# Nanobody design against Halomonas glutaredoxin 1

The target is glutaredoxin 1 from Halomonas: MLLAKASQLRHNGRNFLLKAYYFKGALPMFVVIFGRMSCPFCVRAKQLADHLESTGKIEGYRYVDMPTEGVTKEDIAKTAGKPIHTVPQIFVDQQHIGGFTEFDHYVRNKQLLAS

The starting binder is a 125-residue nanobody (VHH): EVQLVESGGGLVQPGGSLRLSCAASGFTVSDALIAWFRQAPGKEREGVSGIISFDGSTYYADSVKGRFTISSDNAKNTVYLQMNSLRPEDTAVYYCARARDDPLGVLDQYGFDYWGKGTLVTVSS

In silico complex, binder last:
């Protein structure tokens, strides 16, 4: 269960942005990627998430195109608890992982790439 | 450890050319965005040009478009800035820097995590 109650979200401003993108009842490892359509590292992050989903290593992922959905860097910074200067910005089970390099490292450390 | 070493700076007359090199170690340039910044005395550091060599994307500040060309030699793990038609206002210390993701602003210096020590370019008659 990755969604927080509304009152919990009001006490923790970091989590209200993620409520819009996480599914109720999602199994472990649901990924949210914030990015832009013309961002090469965002494309790499989406491709990695696509691969993990297709091989059953994550429950699923959501790719959020920031301009289209009206999400700002300030929204993400509030949720991550630190300033944001780059895209993509990736969360795994609501935990801020960082950008593409951190996501790739996270995936490799968890040994999620199929043989 | 990550290192970026600039070279190729010097004194040149207006209208002249220089080629700067940024030799990288501790990471592969094709996995990163490498950019050149410059800082003139008493001024803020500003972005000049950048390259993401894994897909060939390049970026240029308006003030240098058509005069400067960024390129990479992935076999040498090195990024180049060819500077043509140099002007006195191009005088600055030039830094190369690495970003592991796309900066939100065009060449936003706060998206870069490693910086070289810089190489001085002086354009004067």
């Amino acid at each position: 269960m990755l969604l927080a109650k509304a009152s919990q979200l009001r006490h923790n401003g970091r989590n209200f942005l993620l409520k819009a993108y996480y599914f109720k009842g999602a199994l472990p490892m649901f990924v949210v990627i914030f990015g832009r359509m013309s961002c090469p590292f965002c494309v790499r992050a989406k491709q990695l998430a696509d691969h993990l989903e297709s091989t059953g290593k994550i429950e699923g992922y959501r790719y959020v195109d920031m301009p289209t959905e009206g999400v700002t860097k300030e929204d993400i910074a509030k949720t991550a608890g630190k300033p944001i200067h780059t895209v993509p910005q990736i969360f795994v089970d609501q935990q801020h992982i960082g950008g593409f390099t951190e996501f790739d490292h996270y995936v490799r450390n968890k040994q999620l790439l199929a043989s | 450890e990550v290192q970026l070493v600039e070279s190729g700076g010097g004194l040149v007359q207006p209208g002249g050319s220089l080629r700067l090199s940024c030799a990288a170690s501790g990471f592969t340039v094709s996995d990163a965005l490498i950019a050149w910044f410059r800082q003139a005395p008493g001024k803020e550091r500003e972005g000049v040009s950048g390259i993401i060599s894994f897909d060939g994307s390049t970026y240029y500040a308006d003030s240098v478009k058509g005069r400067f060309t960024i390129s990479s030699d992935n076999a040498k793990n090195t990024v180049y800035l060819q500077m043509n038609s140099l002007r006195p206002e191009d005088t600055a210390v030039y830094y190369c820097a690495r970003a592991r993701d796309d900066p939100l602003g065009v060449l936003d210096q706060y998206g870069f995590d490693y910086w070289g020590k810089g190489t001085l370019v002086t354009v004067s008659s």

The site on the target spans the helical residues Pro40, Phe41 and Arg44, the neighbouring Cys39 and Arg36, and a loop running from Ile84 to Val87. Met66, Lys73 and Thr101 contribute from other helices.

All structures and outcomes here are computer predictions, not measurements of binding. Each variant is built on the best design so far, called the template, and compared with it. Numbering is sequential along each chain and follows no antibody scheme.

## CDR2 and the flanks of CDR3

F54Y adds a hydroxyl to an aromatic ring in the binder's CDR2 and ranks lower than the starting design. Neither design has a reliable placement on the target, so contacts cannot explain the difference.

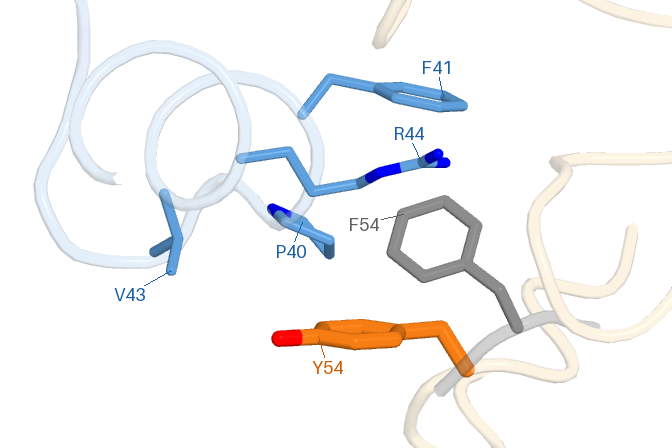
F54Y near target Pro40, Phe41 and Arg44, with the old side chain in gray, the new one in orange and target residues in blue. Dashes in these pictures mark polar contacts in a single prediction; only those that persist from model to model count as bonds in the text.

G111N, in CDR3, is expected to hurt. Asparagine adds bulk and restricts the backbone, but the binder's placement remains uncertain and the cause is unclear.

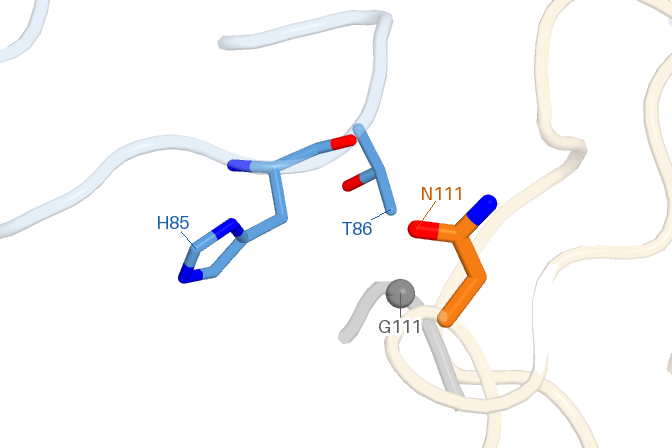
G111N near target His85 and Thr86.

R100L, also in CDR3, is predicted to be beneficial. The binder now takes a well-defined pose, with its Leu100 resting against target Thr101. A compact hydrophobic side chain may suit the threonine's methyl group better than a long, charged one, particularly at a site that already carries arginines. This variant becomes the template.

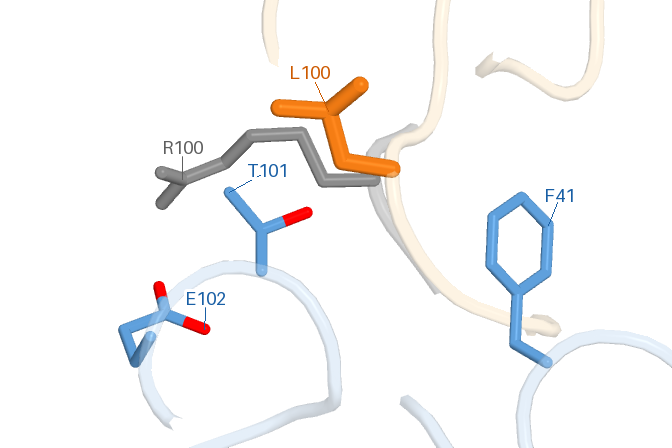
R100L with target Phe41, Thr101 and Glu102.

## The helix from Pro40 to Arg44

D55G, in CDR2, ranks lower. The binder's Asp55 lies against target Pro40, whereas glycine only grazes it. The lost packing may account for the drop on this template.

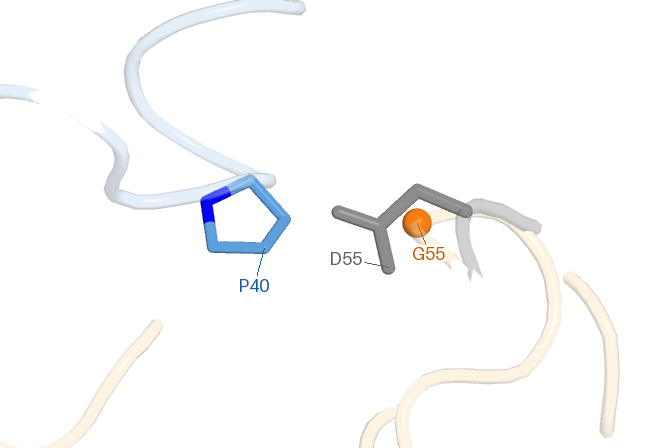
D55G beside target Pro40.

In CDR1, D31Y is expected to reduce affinity. The binder's Asp31 forms a salt bridge with target Arg44, while tyrosine makes only glancing contact with Arg44 and Phe41. The ring apparently offers too little to replace the charge pair, and Asp31 stays.

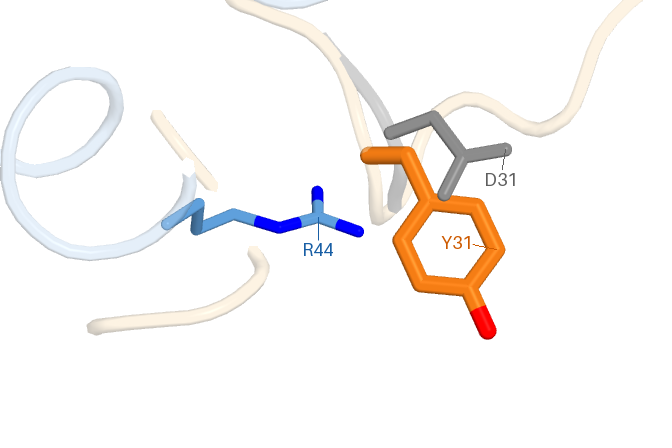
D31Y beside target Arg44.

## Around His85, Thr86 and Phe41

The CDR3 edit D101W ranks far lower. The binder's Asp101 sits against target Thr86 and Gly99 and hydrogen bonds to the backbone of target Phe100, although it is also close to the like charge of target Glu102. Tryptophan removes that repulsion, yet the pose becomes unreliable. Its large ring system probably cannot fit so near the target's backbone.

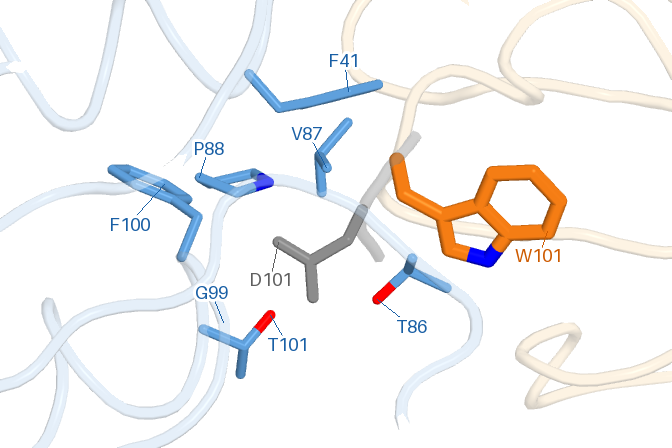
D101W among target Thr86, Pro88, Gly99 and Phe100.

Y110E, further along CDR3, is expected to enhance affinity. Tyrosine and glutamate both lie against target His85, so the contacts do not explain the gain. A carboxylate could complement a partly protonated histidine, but no salt bridge is modelled. Glu110 joins Leu100 in the template.

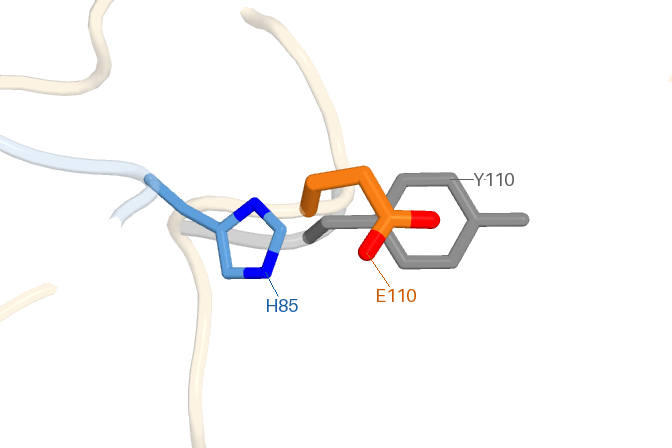
Y110E beside target His85.

F54V and S57W, made together in CDR2, are predicted to be strongly deleterious. In the template, the binder's Phe54 covers target Pro40, Phe41 and Arg44, while its Ser57 just brushes Pro40. The variant has no dependable pose. Valine may be too short to cover the helix, or tryptophan may crowd it, and the two effects cannot be separated.

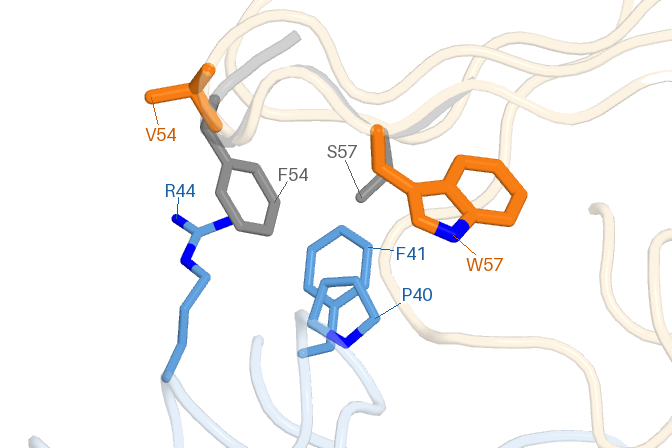
F54V and S57W near target Pro40, Phe41 and Arg44.

A99M, near the base of CDR3, ranks much lower. The binder's Ala99 is only lightly in touch with target Phe41, whereas methionine meets target Thr86 in an altered pose. The longer side chain may force the binder to shift, at a cost that its new contact does not repay.

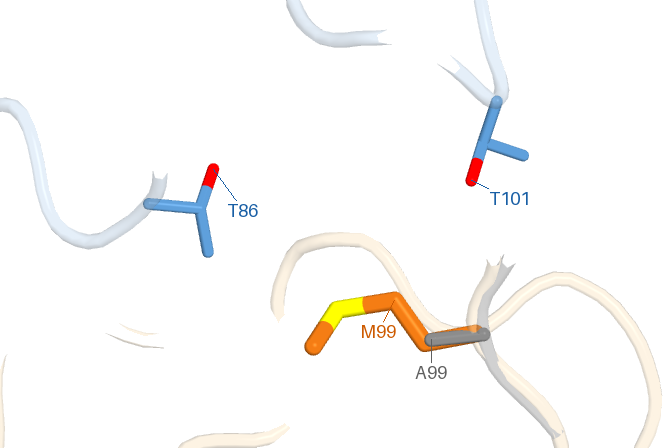
A99M with target Thr86 and Thr101, the old binder laid onto the new pose.

## The middle of CDR3

L104F is predicted to be neutral. The binder's Leu104 contacts target Lys73, Ile84, His85 and Thr86, and its backbone hydrogen bonds to Arg36 and to the backbone of His85. Phenylalanine keeps all of these and also reaches target Met66 and Val87. There is evidently room for a ring, but the wider contact brings no clear gain here, and the template keeps leucine.

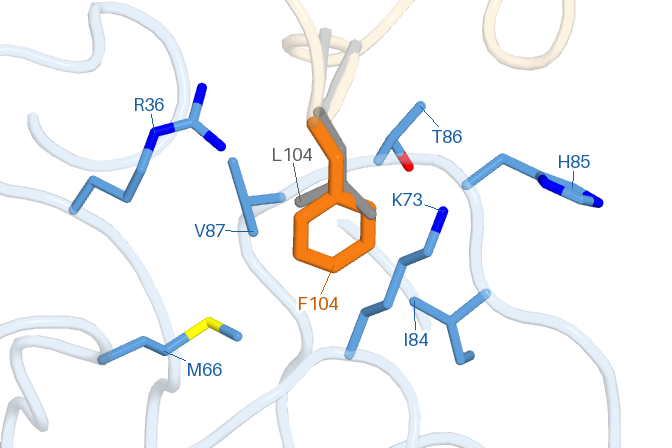
L104F among target Arg36, Met66, Lys73 and Ile84 to Val87.

D101G is expected to help. The binder gives up the aspartate's hydrogen bond to target Phe100 and its packing against Thr86, Pro88 and Gly99, and glycine only skims target Phe41, Thr86 and Val87. The unfavourable approach to target Glu102 also disappears. Elsewhere, the binder's Leu33 gains contact with Phe41 as its Asp102 loses it.

Tryptophan removes the charge too and ranks far lower, so charge relief cannot be the whole explanation. Glycine's small size and flexibility probably let the loop settle. Gly101 is carried forward.

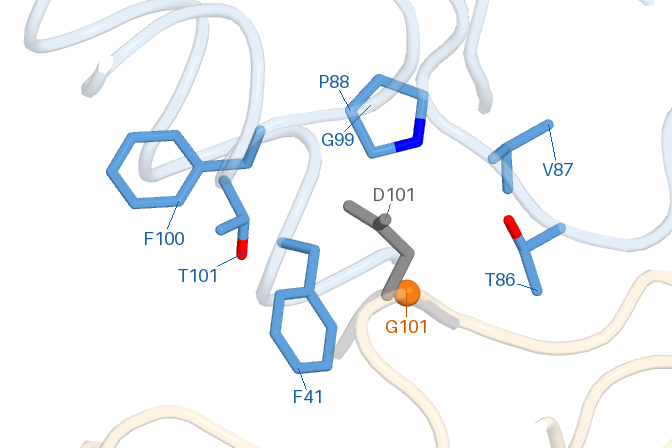
D101G among target Phe41, Thr86, Val87, Gly99 and Phe100.

D55G and L104F, now combined on the Gly101 template, rank higher. As before, the binder's Gly55 gives up most of the contact with target Pro40. Its Leu104 touches target Lys73, His85 and Thr86 in this template, and phenylalanine adds Met66, Ile84 and Val87 while keeping the backbone hydrogen bond to His85.

The broader hydrophobic contact is a plausible contributor, but neither edit is tested alone on this template. Since their earlier single variants rank lower and level, respectively, their value appears to depend on the surrounding sequence. Both enter the template.

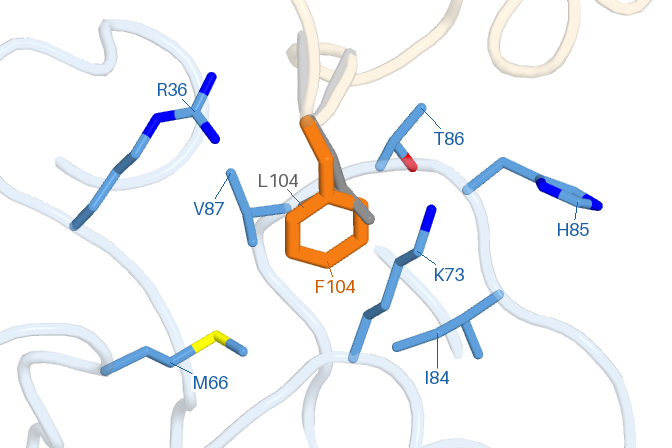
L104F among target Met66, Lys73 and Ile84 to Val87.

## The Phe41 patch and the His85 loop

F54D in CDR2, paired with G111Q in CDR3, is expected to reduce affinity sharply. The template sets its Phe54 against target Pro40, Phe41 and Arg44, and its Gly111 at the edge of target His85 and Thr86. The variant cannot be placed with confidence. Aspartate is a poor match for the nonpolar rings of Pro40 and Phe41, even with Arg44 nearby, and glutamine may crowd the His85 loop. Either edit could be responsible.

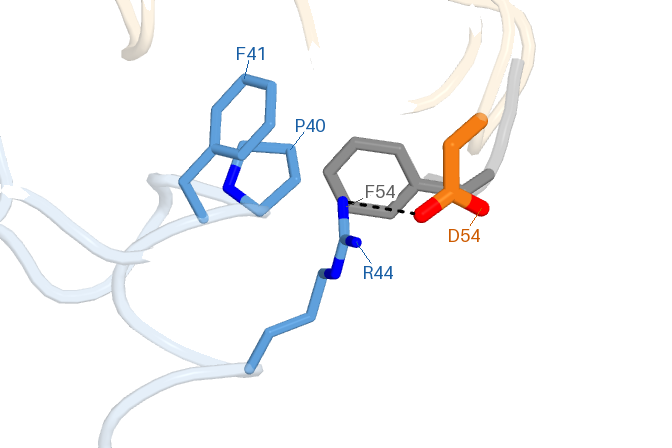
F54D near target Pro40, Phe41 and Arg44.

A32P, in CDR1, is predicted to be deleterious. Both side chains make only marginal contact with target Phe41, so the contacts offer no explanation. Proline may constrain the loop between the binder's Asp31 and Leu33, both of which engage the target.

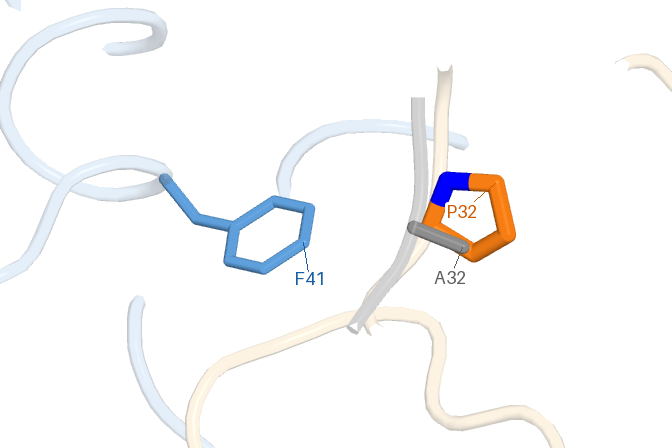
A32P beside target Phe41.

The CDR3 pair F104T and G111L ranks far lower. The binder's Thr104 keeps the backbone hydrogen bond to target His85, adds another to the same backbone, and still touches His85 and Thr86. However, it no longer reaches Met66, Lys73, Ile84 or Val87. The binder's Leu111 presses against His85 and Thr86, which glycine hardly meets.

The changes spread further. The binder's Asp102 loses its salt bridge with target Arg36 and instead contacts and hydrogen bonds to Phe41, while its Leu33 loses Phe41. The new contacts seem a poor trade for the lost packing and charge pair, though neither edit can be singled out.

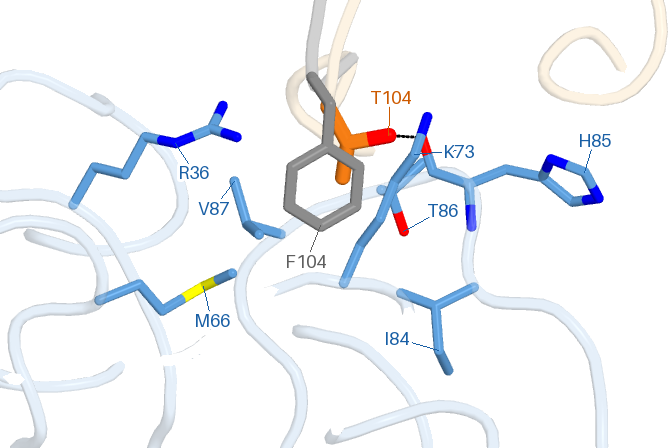
F104T among target Arg36, Met66, Lys73 and Ile84 to Val87.

D102N with F104R, both in CDR3, is expected to hurt severely. In the template, the binder's Asp102 pairs with target Arg36, rests against Cys39 and shares a backbone hydrogen bond with Val87, while its Phe104 spans Met66, Lys73 and the His85 loop. The variant has no reliable pose. Asparagine cannot form the salt bridge, and arginine would bring positive charge close to Lys73 and Arg36. Both changes could contribute, and the template stands.

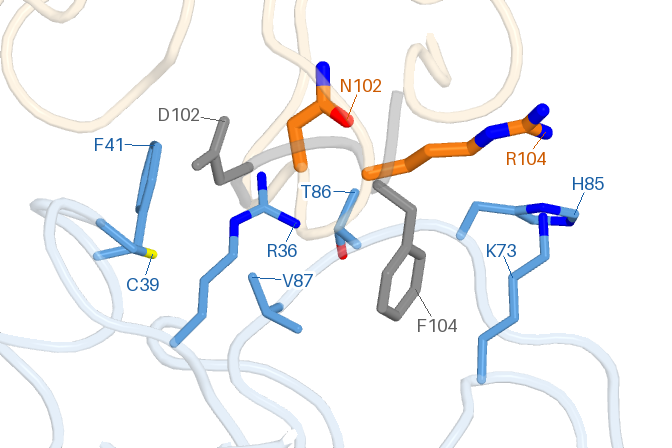
D102N and F104R near target Arg36, Cys39, Lys73 and His85, the variant laid onto the earlier design's pose.

## The overall best design

The best design carries D55G, R100L, D101G, L104F and Y110E. It ranks far above the starting nanobody and has a confidently predicted interface.

Its sequence is: EVQLVESGGGLVQPGGSLRLSCAASGFTVSDALIAWFRQAPGKEREGVSGIISFGGSTYYADSVKGRFTISSDNAKNTVYLQMNSLRPEDTAVYYCARALGDPFGVLDQEGFDYWGKGTLVTVSS

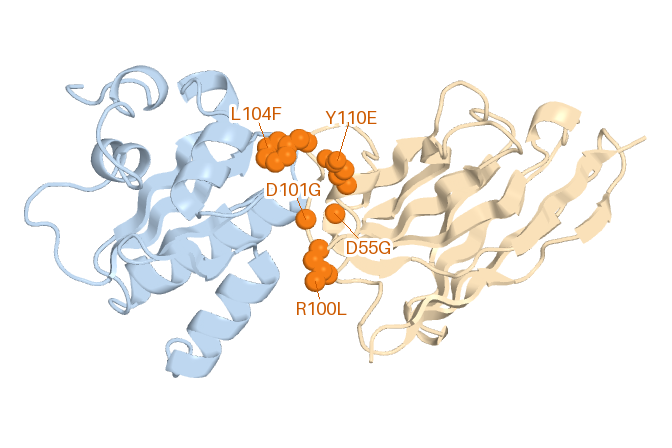
The whole final complex, with the target in pale blue, the binder in pale orange and the side chains that differ from the start as orange spheres.

## What this target wants from a binder

The predictions favor hydrophobic cover for target Pro40 and Phe41, supplied by the binder's Ile52 and Phe54, with Leu33 also on Phe41. They favor acidic partners for the target's arginines: binder Asp31 for Arg44 and Asp102 for Arg36, although only Asp31 is tested alone.

CDR3 runs along the target's His85 loop, held by backbone hydrogen bonds from binder Asp102 to Val87, Pro103 to Arg36 and Phe104 to His85. Position 104 suits a large hydrophobic side chain, with phenylalanine preferred only alongside Gly55 and Gly101. Leucine at binder position 100 suits target Thr101, and glutamate at 110 outranks tyrosine beside His85.

The predictions argue against bulky side chains at binder positions 99 and 101, proline at 32 and loss of either salt bridge. Every variant that replaces the binder's Phe54 or Gly111 also ranks lower, though mostly in paired edits, so both are best retained.